Mutations in a minibinder against a Klebsiella pneumoniae thioredoxin fold protein

The target was a thioredoxin fold domain-containing protein from Klebsiella pneumoniae.

Target sequence, possibly one domain of the protein: MESLPLDTITYKAPDEKYVIGVFTDITCGFCQKLHSDLQSYLDKGITIKFIAYPRAGMNSMIARNMASVWCADDKPAALTRAMKGDGLPEKQPTKACMDSIQSQFNAGNMFKLSGTPSGLSLKGLC

Starting binder sequence: MPYIFIKIFDLGGNGPLVVVTVGPDWKDPKNIVKEVVIDDDDDDDLDKLIKAIEEAIEKMEKQ

Backbone model:
């Protein structure tokens, strides 16, 4: 069953061969590193759809800041600036954008992101 | 076109656990899961991620 579309932020490869979805948090260091190398992925034909996953939860400043990014008129540009630490949109997020972030966060939780970071290989690092 | 989903867990400083899944429904936890830990490194983490994506695609095409 194909799910309802999430309001992802998409960076489309010019010669698209694959589409990947990445659950992301604008404060996550690896997410920031991946974003800094984004063009390399696009050059290889990998389109990337970023799915909001504010790790501190929906009551966090991170969730509100991500909602502001997802509410921006130019969402890819806003996400890039947020990942670089170059600023956040000045407008407060609408309820609709907060609801969109909530839906994306819920999707990440369905995909076993809730609770512990992985109990598989890194339990000493939790 | 295959859909590949990447989850990134921040594990407190040594680097993320990156979980790669493939399938027609990205929300279905029964889909194929590839789990890759990407260490802090010598600048080969992009290559590791691309390799994990390629492995996930191969698994989806075969089963």
């Amino acid at each position: 069953m194909e799910s309802l579309p999430l309001d992802t932020i998409t960076y489309k490869a010019p010669d698209e061969k694959y589409v990947i979805g990445v659950f992301t948090d604008i404060t996550c260091g690896f997410c920031q590193k991946l974003h800094s190398d984004l063009q390399s992925y696009l050059d290889k034909g990998i389109t990337i759809k970023f799915i909001a996953y504010p790790r501190a939860g929906m009551n966090s400043m991170i969730a509100r800041n991500m909602a502001s990014v997802w509410c921006a008129d130019d969402k890819p540009a806003a996400l890039t600036r947020a990942m670089k630490g170059d600023g956040l949109p000045e407008k407060q997020p609408t309820k609709a954008c907060m609801d969109s972030i909530q839906s994306q966060f819920n999707a990440g939780n369905m995909f076993k992101l809730s609770g512990t970071p992985s109990g598989l290989s890194l339990k000493g690092l939790c | 076109m295959p859909y590949i989903f990447i989850k990134i867990f921040d594990l407190g400083g040594n680097g993320p656990l990156v979980v790669v899944t493939v399938g027609p429904d990205w929300k279905d936890p029964k889909n194929i899961v590839k789990e890759v830990v990407i260490d802090d490194d010598d600048d080969d983490d992009l290559d590791k991620l691309i390799k994990a994506i390629e492995e996930a695609i191969e698994k989806m095409e075969k089963q």

All structures and binding effects described here came from prediction, not measurement.

In trial 1, the F5L+L11E variant seemed, by prediction, to bind about as strongly as the starting design. Both mutations lay in the binder's first strand, one trading a ring for a smaller aliphatic group and the other adding a charge. Neither design could be placed reliably on the target, so there were no contacts to compare, and the start was retained.

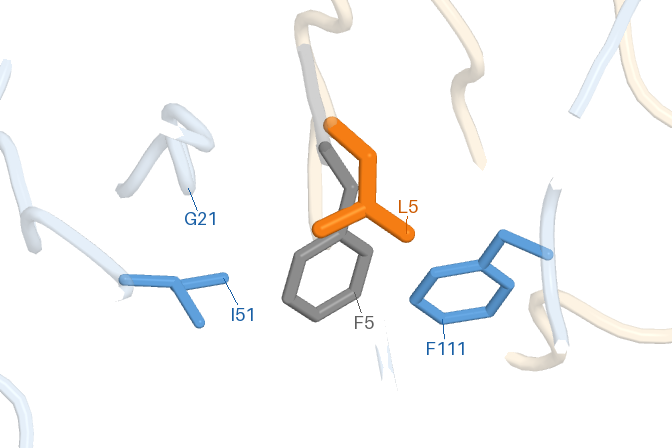
F5L near target Gly21, Ile51 and Phe111, with the old side chain gray, the new one orange and target residues blue. Dashes in these pictures mark polar contacts in a single prediction; the text goes by what most predictions agree on, which may be fewer bonds.

In trial 2, the P2R+D45R change was predicted to be neutral for binding. Arginines in the N-terminal loop and the helix made this acidic binder less negative, but its position on the target remained uncertain. Neither was kept.

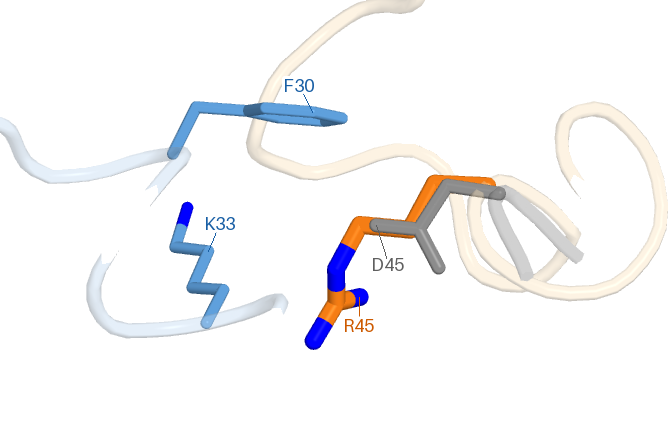
D45R with target Phe30 and Lys33.

The L11F+D45S variant of trial 3 was expected to bind about as well as the start. An aromatic ring in the first strand and a small, uncharged side chain in the helix still gave no dependable binding mode, and the starting design stayed.

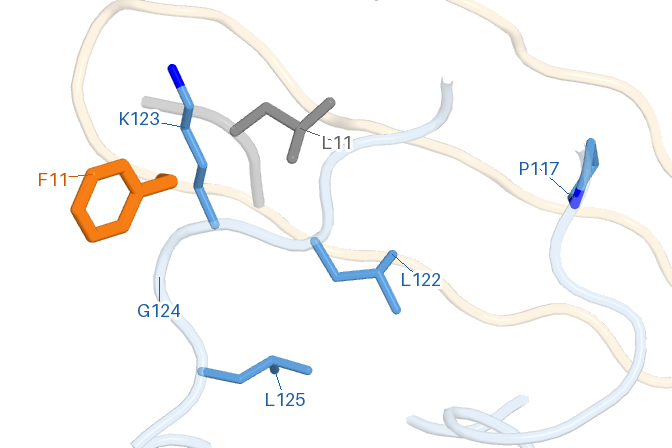
L11F with target Pro117, Leu122 and Leu125.

Introducing P16Y+G23Q in trial 4 greatly increased the predicted affinity. With these second-strand mutations, the binder took up a well-defined position. Its Tyr16 lay against target Gly29 and Phe30 and hydrogen-bonded to the Phe30 backbone, while its Gln23 only grazed target Phe111. Proline and glycine are both poor strand formers, so replacing them may have steadied the sheet as well as adding contact, though their separate shares could not be told. This became the best design so far.

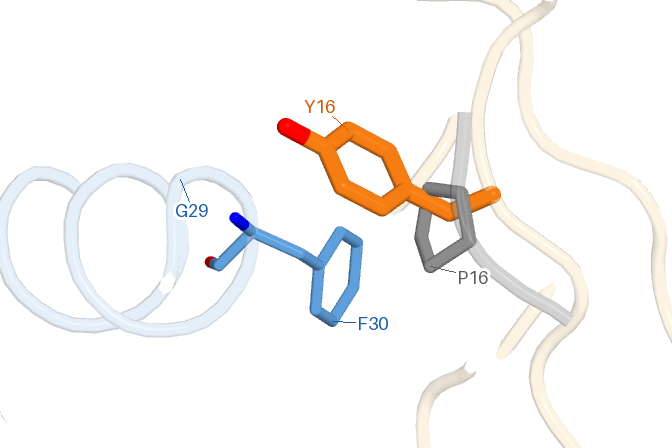
P16Y with target Gly29 and Phe30.

For I4V+I8Y in trial 5, the computed outcome against the best design so far was negative for binding. In the first strand, the shorter Val4 kept target Ile20 and the backbone hydrogen bond to Gly21 but no longer reached Tyr18. Binder Tyr8 added target Cys28 to its Phe30 and Cys126 contacts, yet lost the backbone bond to Cys126. The binder shifted, perhaps to accommodate the ring, and its Tyr3 and Phe5 left target Leu4. The pair was dropped.

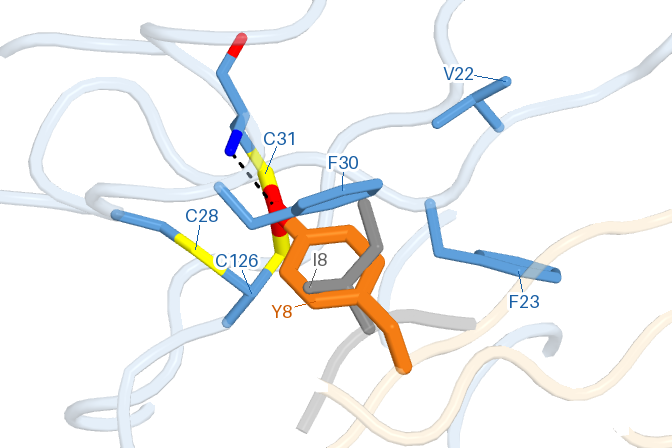
I8Y with target Cys28, Phe30 and Cys126.

In trial 6, K7Q+L49I helped predicted binding. Gln7, in the first strand, rested against target Phe23, Phe111 and Leu125 as the lysine had, though without its hydrogen bond to the Phe111 backbone. A neutral side chain may be cheaper to bury among such hydrophobic neighbours. Helix residue 49 switched from target Tyr41 to Phe30, binder Tyr3 gained a hydrogen bond to target Ser3, and binder Trp26 reached target Ala107. Both mutations were carried forward, with the credit shared.

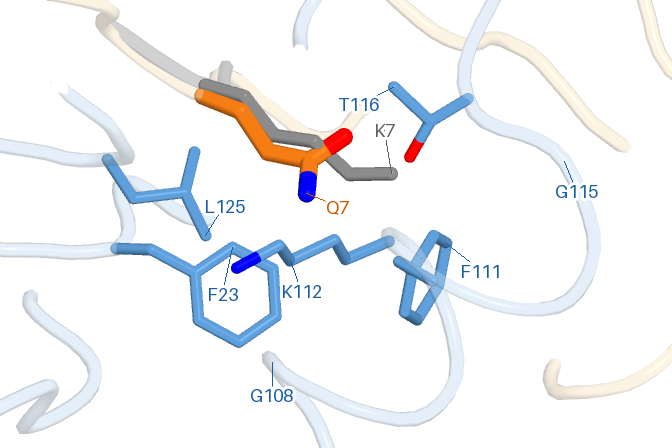
K7Q with target Phe23, Phe111 and Leu125.

The Y3I+L17I variant of trial 7 was expected to bind less tightly than the best design so far. Binder Tyr3, early in the first strand, had covered target Met1 and Leu4 and hydrogen-bonded to Ser3, whereas isoleucine merely brushed Ser3. Binder Trp26 also lost target Leu6 and Ala107. Since Ile17 in the second strand still met target Leu120, the missing tyrosine seemed the likelier cause. Neither mutation was kept.

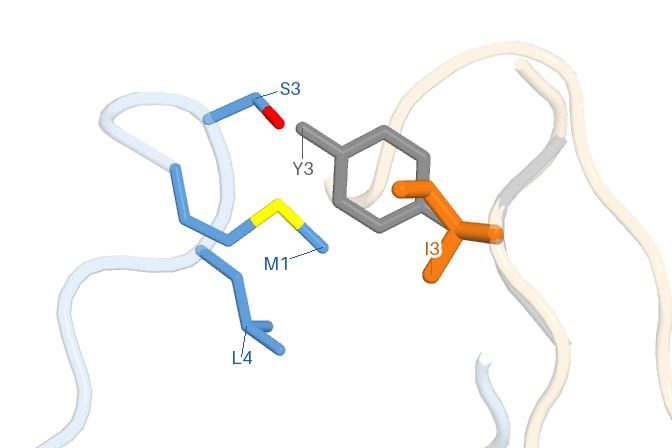
Y3I with target Met1, Ser3 and Leu4.

Introducing I8G+Y16I in trial 8 sharply decreased the modelled affinity. Binder Gly8 preserved the backbone bond to target Cys126 but had no side chain to set against it or Phe30. Binder Ile16 still touched target Phe30, without the tyrosine's hydrogen bond or Gly29 contact. Both mutations thinned the cover around that target ring, which probably mattered, and some contact with target Tyr18 and Lys33 went too. The variant was discarded.

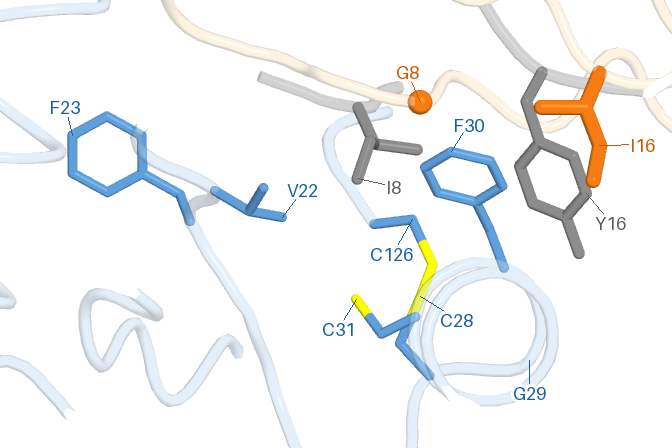
I8G+Y16I with target Gly29, Phe30 and Cys126.

In trial 9, F5L+E35N gave a flat computed outcome for binding. Binder Phe5 had reached target Met1, Leu4, Phe23, Ile51 and Phe111, while leucine met only Gly21 and Phe111. In the third strand, Asn35 largely withdrew from target Pro117. The contacts did not explain why these losses cost so little, and the best design so far was unchanged.

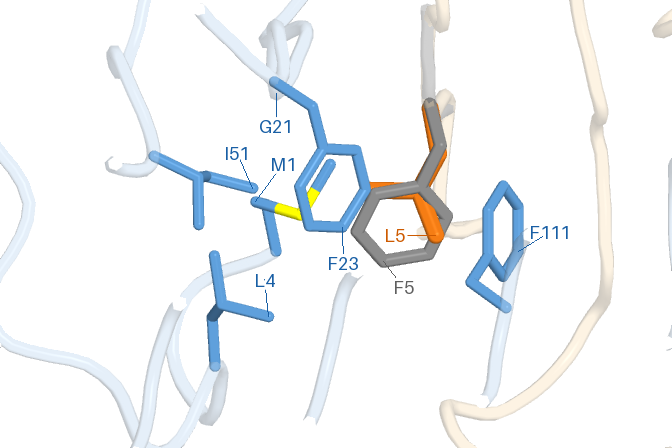
F5L with target Leu4, Gly21, Phe23, Ile51 and Phe111.

The I6V+E54Y variant of trial 10 appeared in the prediction to bind less strongly than the best design so far. Val6, in the first strand, kept the backbone bonds to target Gly21 and Phe23 and the contact with Val22. Tyr54, in the helix, added target Ile46 alongside Tyr18. Despite other gains, binder Tyr16 lost its hydrogen bond, Phe9 left target Gly124 and Trp26 left target Leu6. These scattered losses may have outweighed the new packing, and the pair was set aside.

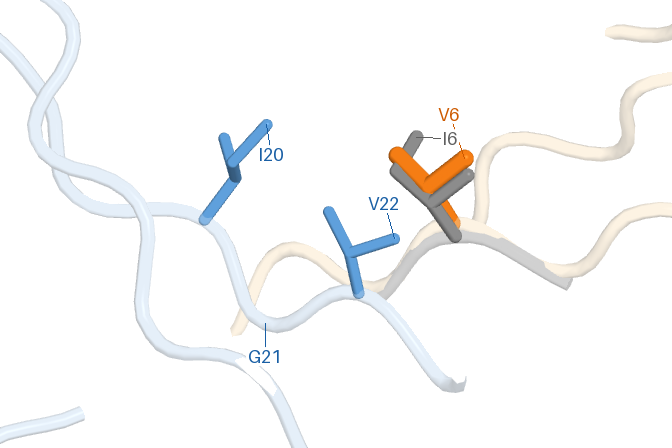
I6V with target Ile20, Gly21 and Val22.

In trial 11, the V18L+D40I change was predicted to help binding. Leu18, in the second strand, stayed on target Phe30. Loop residue Asp40 had scarcely reached target Lys33, but isoleucine lay against it and made a hydrogen bond to it through the binder backbone. Lysine's long aliphatic stem can suit a hydrophobic partner, which may explain part of the gain. Binder Val19 also picked up target Pro117, while Ile6 lost target Val22. Both mutations entered the best design so far.

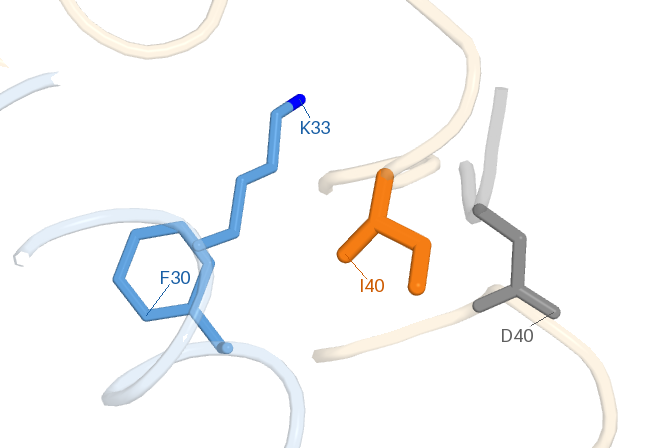
D40I with target Phe30 and Lys33.

The I6L+P24K variant of trial 12 was expected to bind about as well as the best design so far. Binder Leu6 kept the backbone bonds to target Gly21 and Phe23 and recovered Val22, while loop position 24 made no lasting contact as either residue. The main chain at position 6 perhaps mattered more than the exact shape of its aliphatic side chain. Neither mutation was adopted.

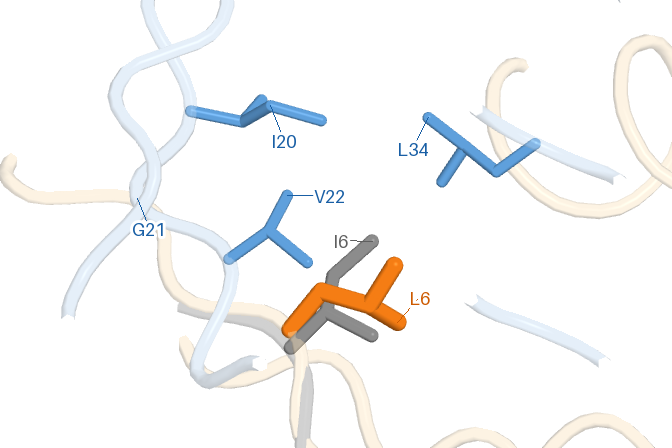
I6L with target Ile20, Gly21, Val22 and Leu34.

Introducing Q23M+E54Y in trial 13 greatly decreased the predicted affinity. Binder Met23 settled more fully onto target Phe111. Binder Tyr54 stayed against target Tyr18 and bonded to the Lys44 backbone, but gave up the glutamate's salt bridge to Lys17 and hydrogen bond to Tyr18. Binder Ile40 also came away from target Lys33. Both variants carrying E54Y had now fared worse, suggesting a preference for glutamate, though that mutation was never tested alone. The pair was rejected.

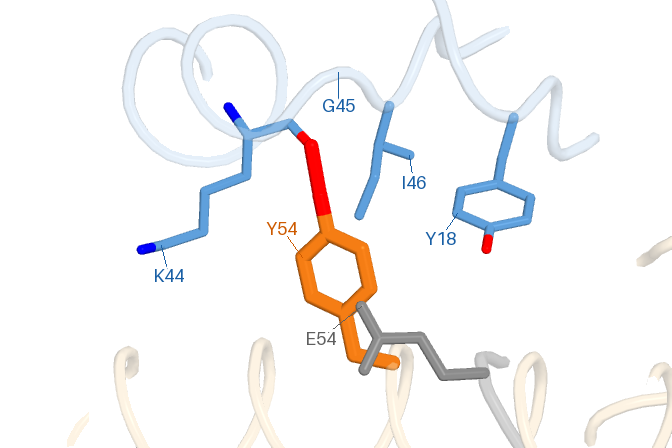
E54Y with target Tyr18, Lys44 and Ile46, the old binder superimposed on the new pose.

For I4L+D41N in trial 14, the computed outcome was strongly negative for binding. Binder Ile4 had sat against target Tyr18 and Ile20 and paired with the Gly21 backbone, whereas loop residue Asp41 only skimmed target Lys33. The variant could not be docked convincingly and was dropped. Losing a strand-favoring, beta-branched residue at position 4 was a plausible cause, but an effect on the loop could not be excluded.

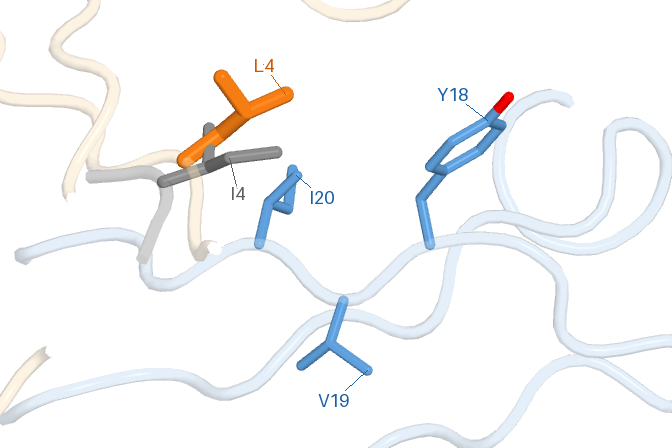
I4L with target Tyr18, Val19 and Ile20.

In trial 15, Y3H+D42S badly hurt modelled binding. The smaller, more polar His3 held none of the tyrosine's contacts with target Met1 and Ser3, and loop residue Ser42 lost the backbone hydrogen bond that Asp42 had made to target Lys33. Binder Phe5 and Trp26 also slipped off target Leu4 and Pro5, respectively, suggesting a looser hold on the target's N-terminus. Neither mutation was retained.

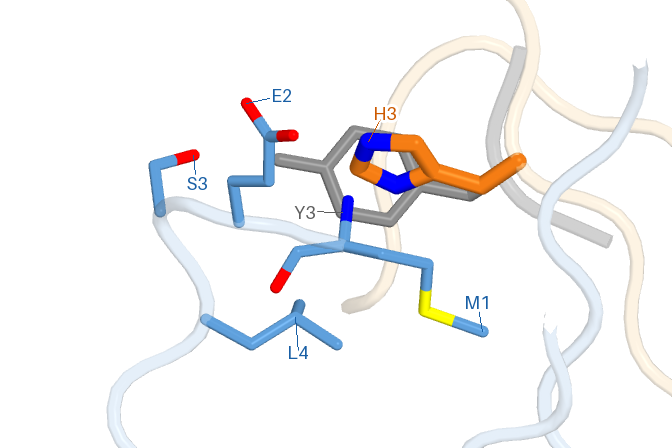
Y3H with target Met1, Ser3 and Leu4.

The L46Q+E54I variant of trial 16 was expected to bind far less tightly than the best design so far. In the binder helix, Leu46 had nestled against target Ser40, Tyr41 and Lys44. Glutamine instead hydrogen-bonded to Tyr41 and the Lys33 backbone, which may not have repaid the cost of burying an amide. Binder Ile54 touched target Tyr18 and Ile46 but could not reproduce the glutamate's polar bonds. Despite a new salt bridge from binder Asp47 to target Lys44, the variant was not kept.

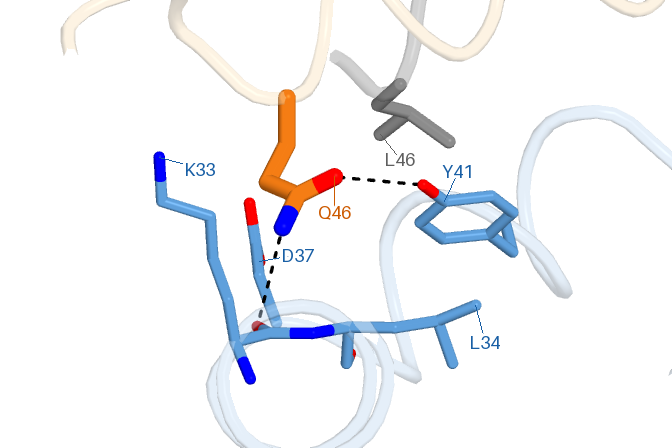
L46Q with target Lys33, Asp37 and Tyr41, the old binder superimposed on the new pose.

Introducing Y3W+Y16D in trial 17 steeply lowered the predicted affinity. It removed the binder tyrosines that had met target Met1 and Ser3 at one site and Gly29 and Phe30 at another, and no trustworthy complex emerged. Tryptophan may have fitted poorly, and aspartate would be an unfavorable neighbour for a phenyl ring, but there were no new contacts to check either idea against. Both tyrosines stayed.

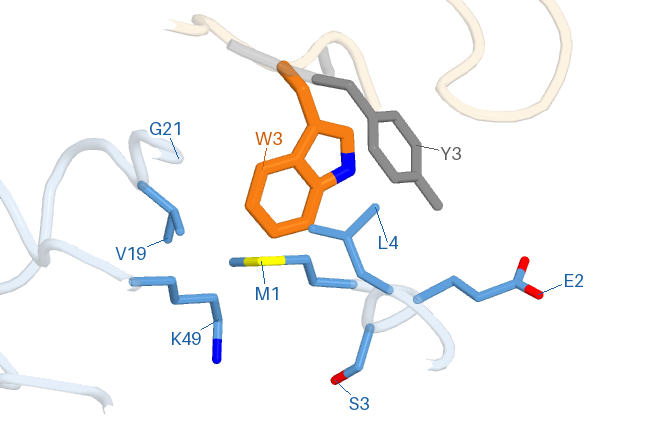
Y3W with target Met1, Ser3, Leu4 and Val19.

In trial 18, the computed outcome of F9E+W26E was heavily negative for binding. Phe9, in the first strand, had lain against target Lys112, Gly124 and Leu125, and loop residue Trp26 against target Leu4, Pro5, Leu6 and Ala107. With glutamates there, the binder had no clear placement, probably because charges could not replace large rings on these mostly nonpolar patches. The variant was discarded.

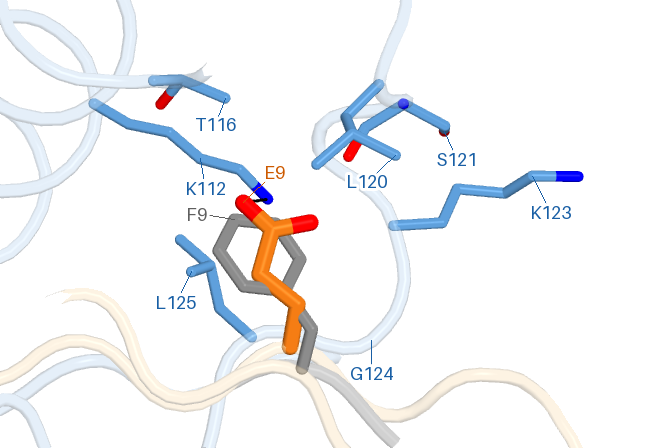
F9E with target Lys112, Gly124 and Leu125.

The I8L+V19P variant of trial 19 seemed, by prediction, to bind much less strongly than the best design so far. Binder Ile8 had engaged target Phe30 and Cys126, and binder Val19 had touched target Pro117, but the variant's binding mode was unresolved. Proline lacks a backbone NH and may have disrupted the second strand, although leucine's different branching could also have contributed. Neither was kept.

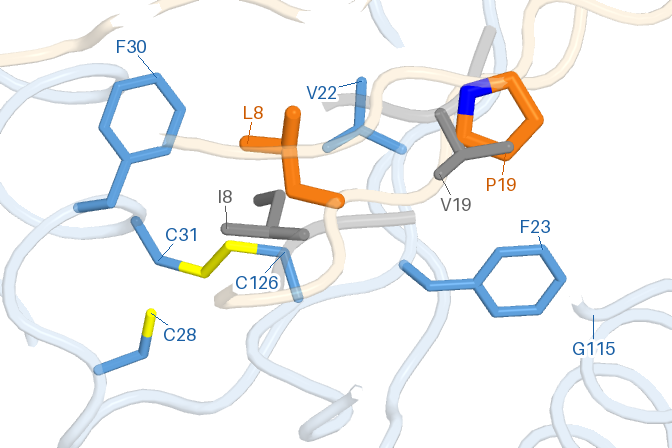
I8L+V19P with target Phe30, Gly115 and Cys126.

The best design overall came from trial 11. It carried K7Q+P16Y+V18L+G23Q+D40I+L49I and was predicted to bind far better than the start, through a confidently modelled interface.

Final binder sequence: MPYIFIQIFDLGGNGYLLVVTVQPDWKDPKNIVKEVVIDIDDDDDLDKIIKAIEEAIEKMEKQ

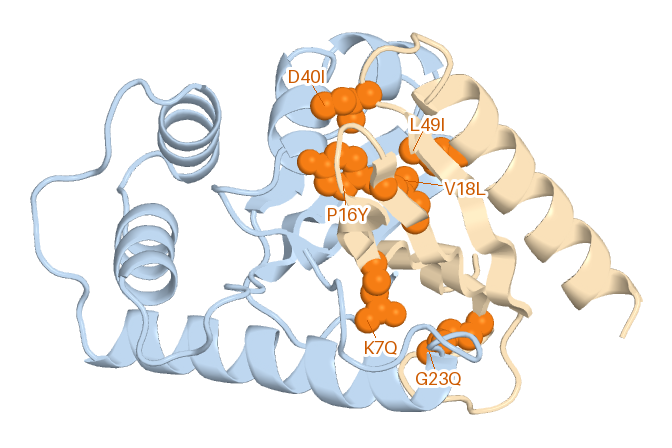
The final complex, with the target pale blue, the binder pale orange and side chains that differ from the start as orange spheres.

Taken together, the predictions favored a binder whose first strand paired with the target backbone, through positions 4 and 6 at target Gly21 and Phe23, and positions 8 and 10 at target Cys126 and Gly124. Isoleucine was preferred at 4 and 8, while 5 and 6 tolerated leucine. Aromatic side chains surrounded this strand pairing: binder Tyr3 and Trp26 on the target's N-terminal segment, Phe9 by target Leu125, and Tyr16 on target Phe30, a ring also covered by binder Ile8, Leu18 and Ile38.

The favored binder also had a neutral Gln7 by target Phe111, a hydrophobic Ile40 along target Lys33, aliphatic helix residues at 46, 49, 50, 53 and 57, and Glu54 to engage target Lys17 and Tyr18. Because mutations came in pairs, these single-position preferences remained inferences. The predictions argued against replacing Tyr3 or Glu54, putting acids at 9, 16 or 26, placing glycine or a bulky ring at 8, making position 46 polar, and introducing proline into the second strand.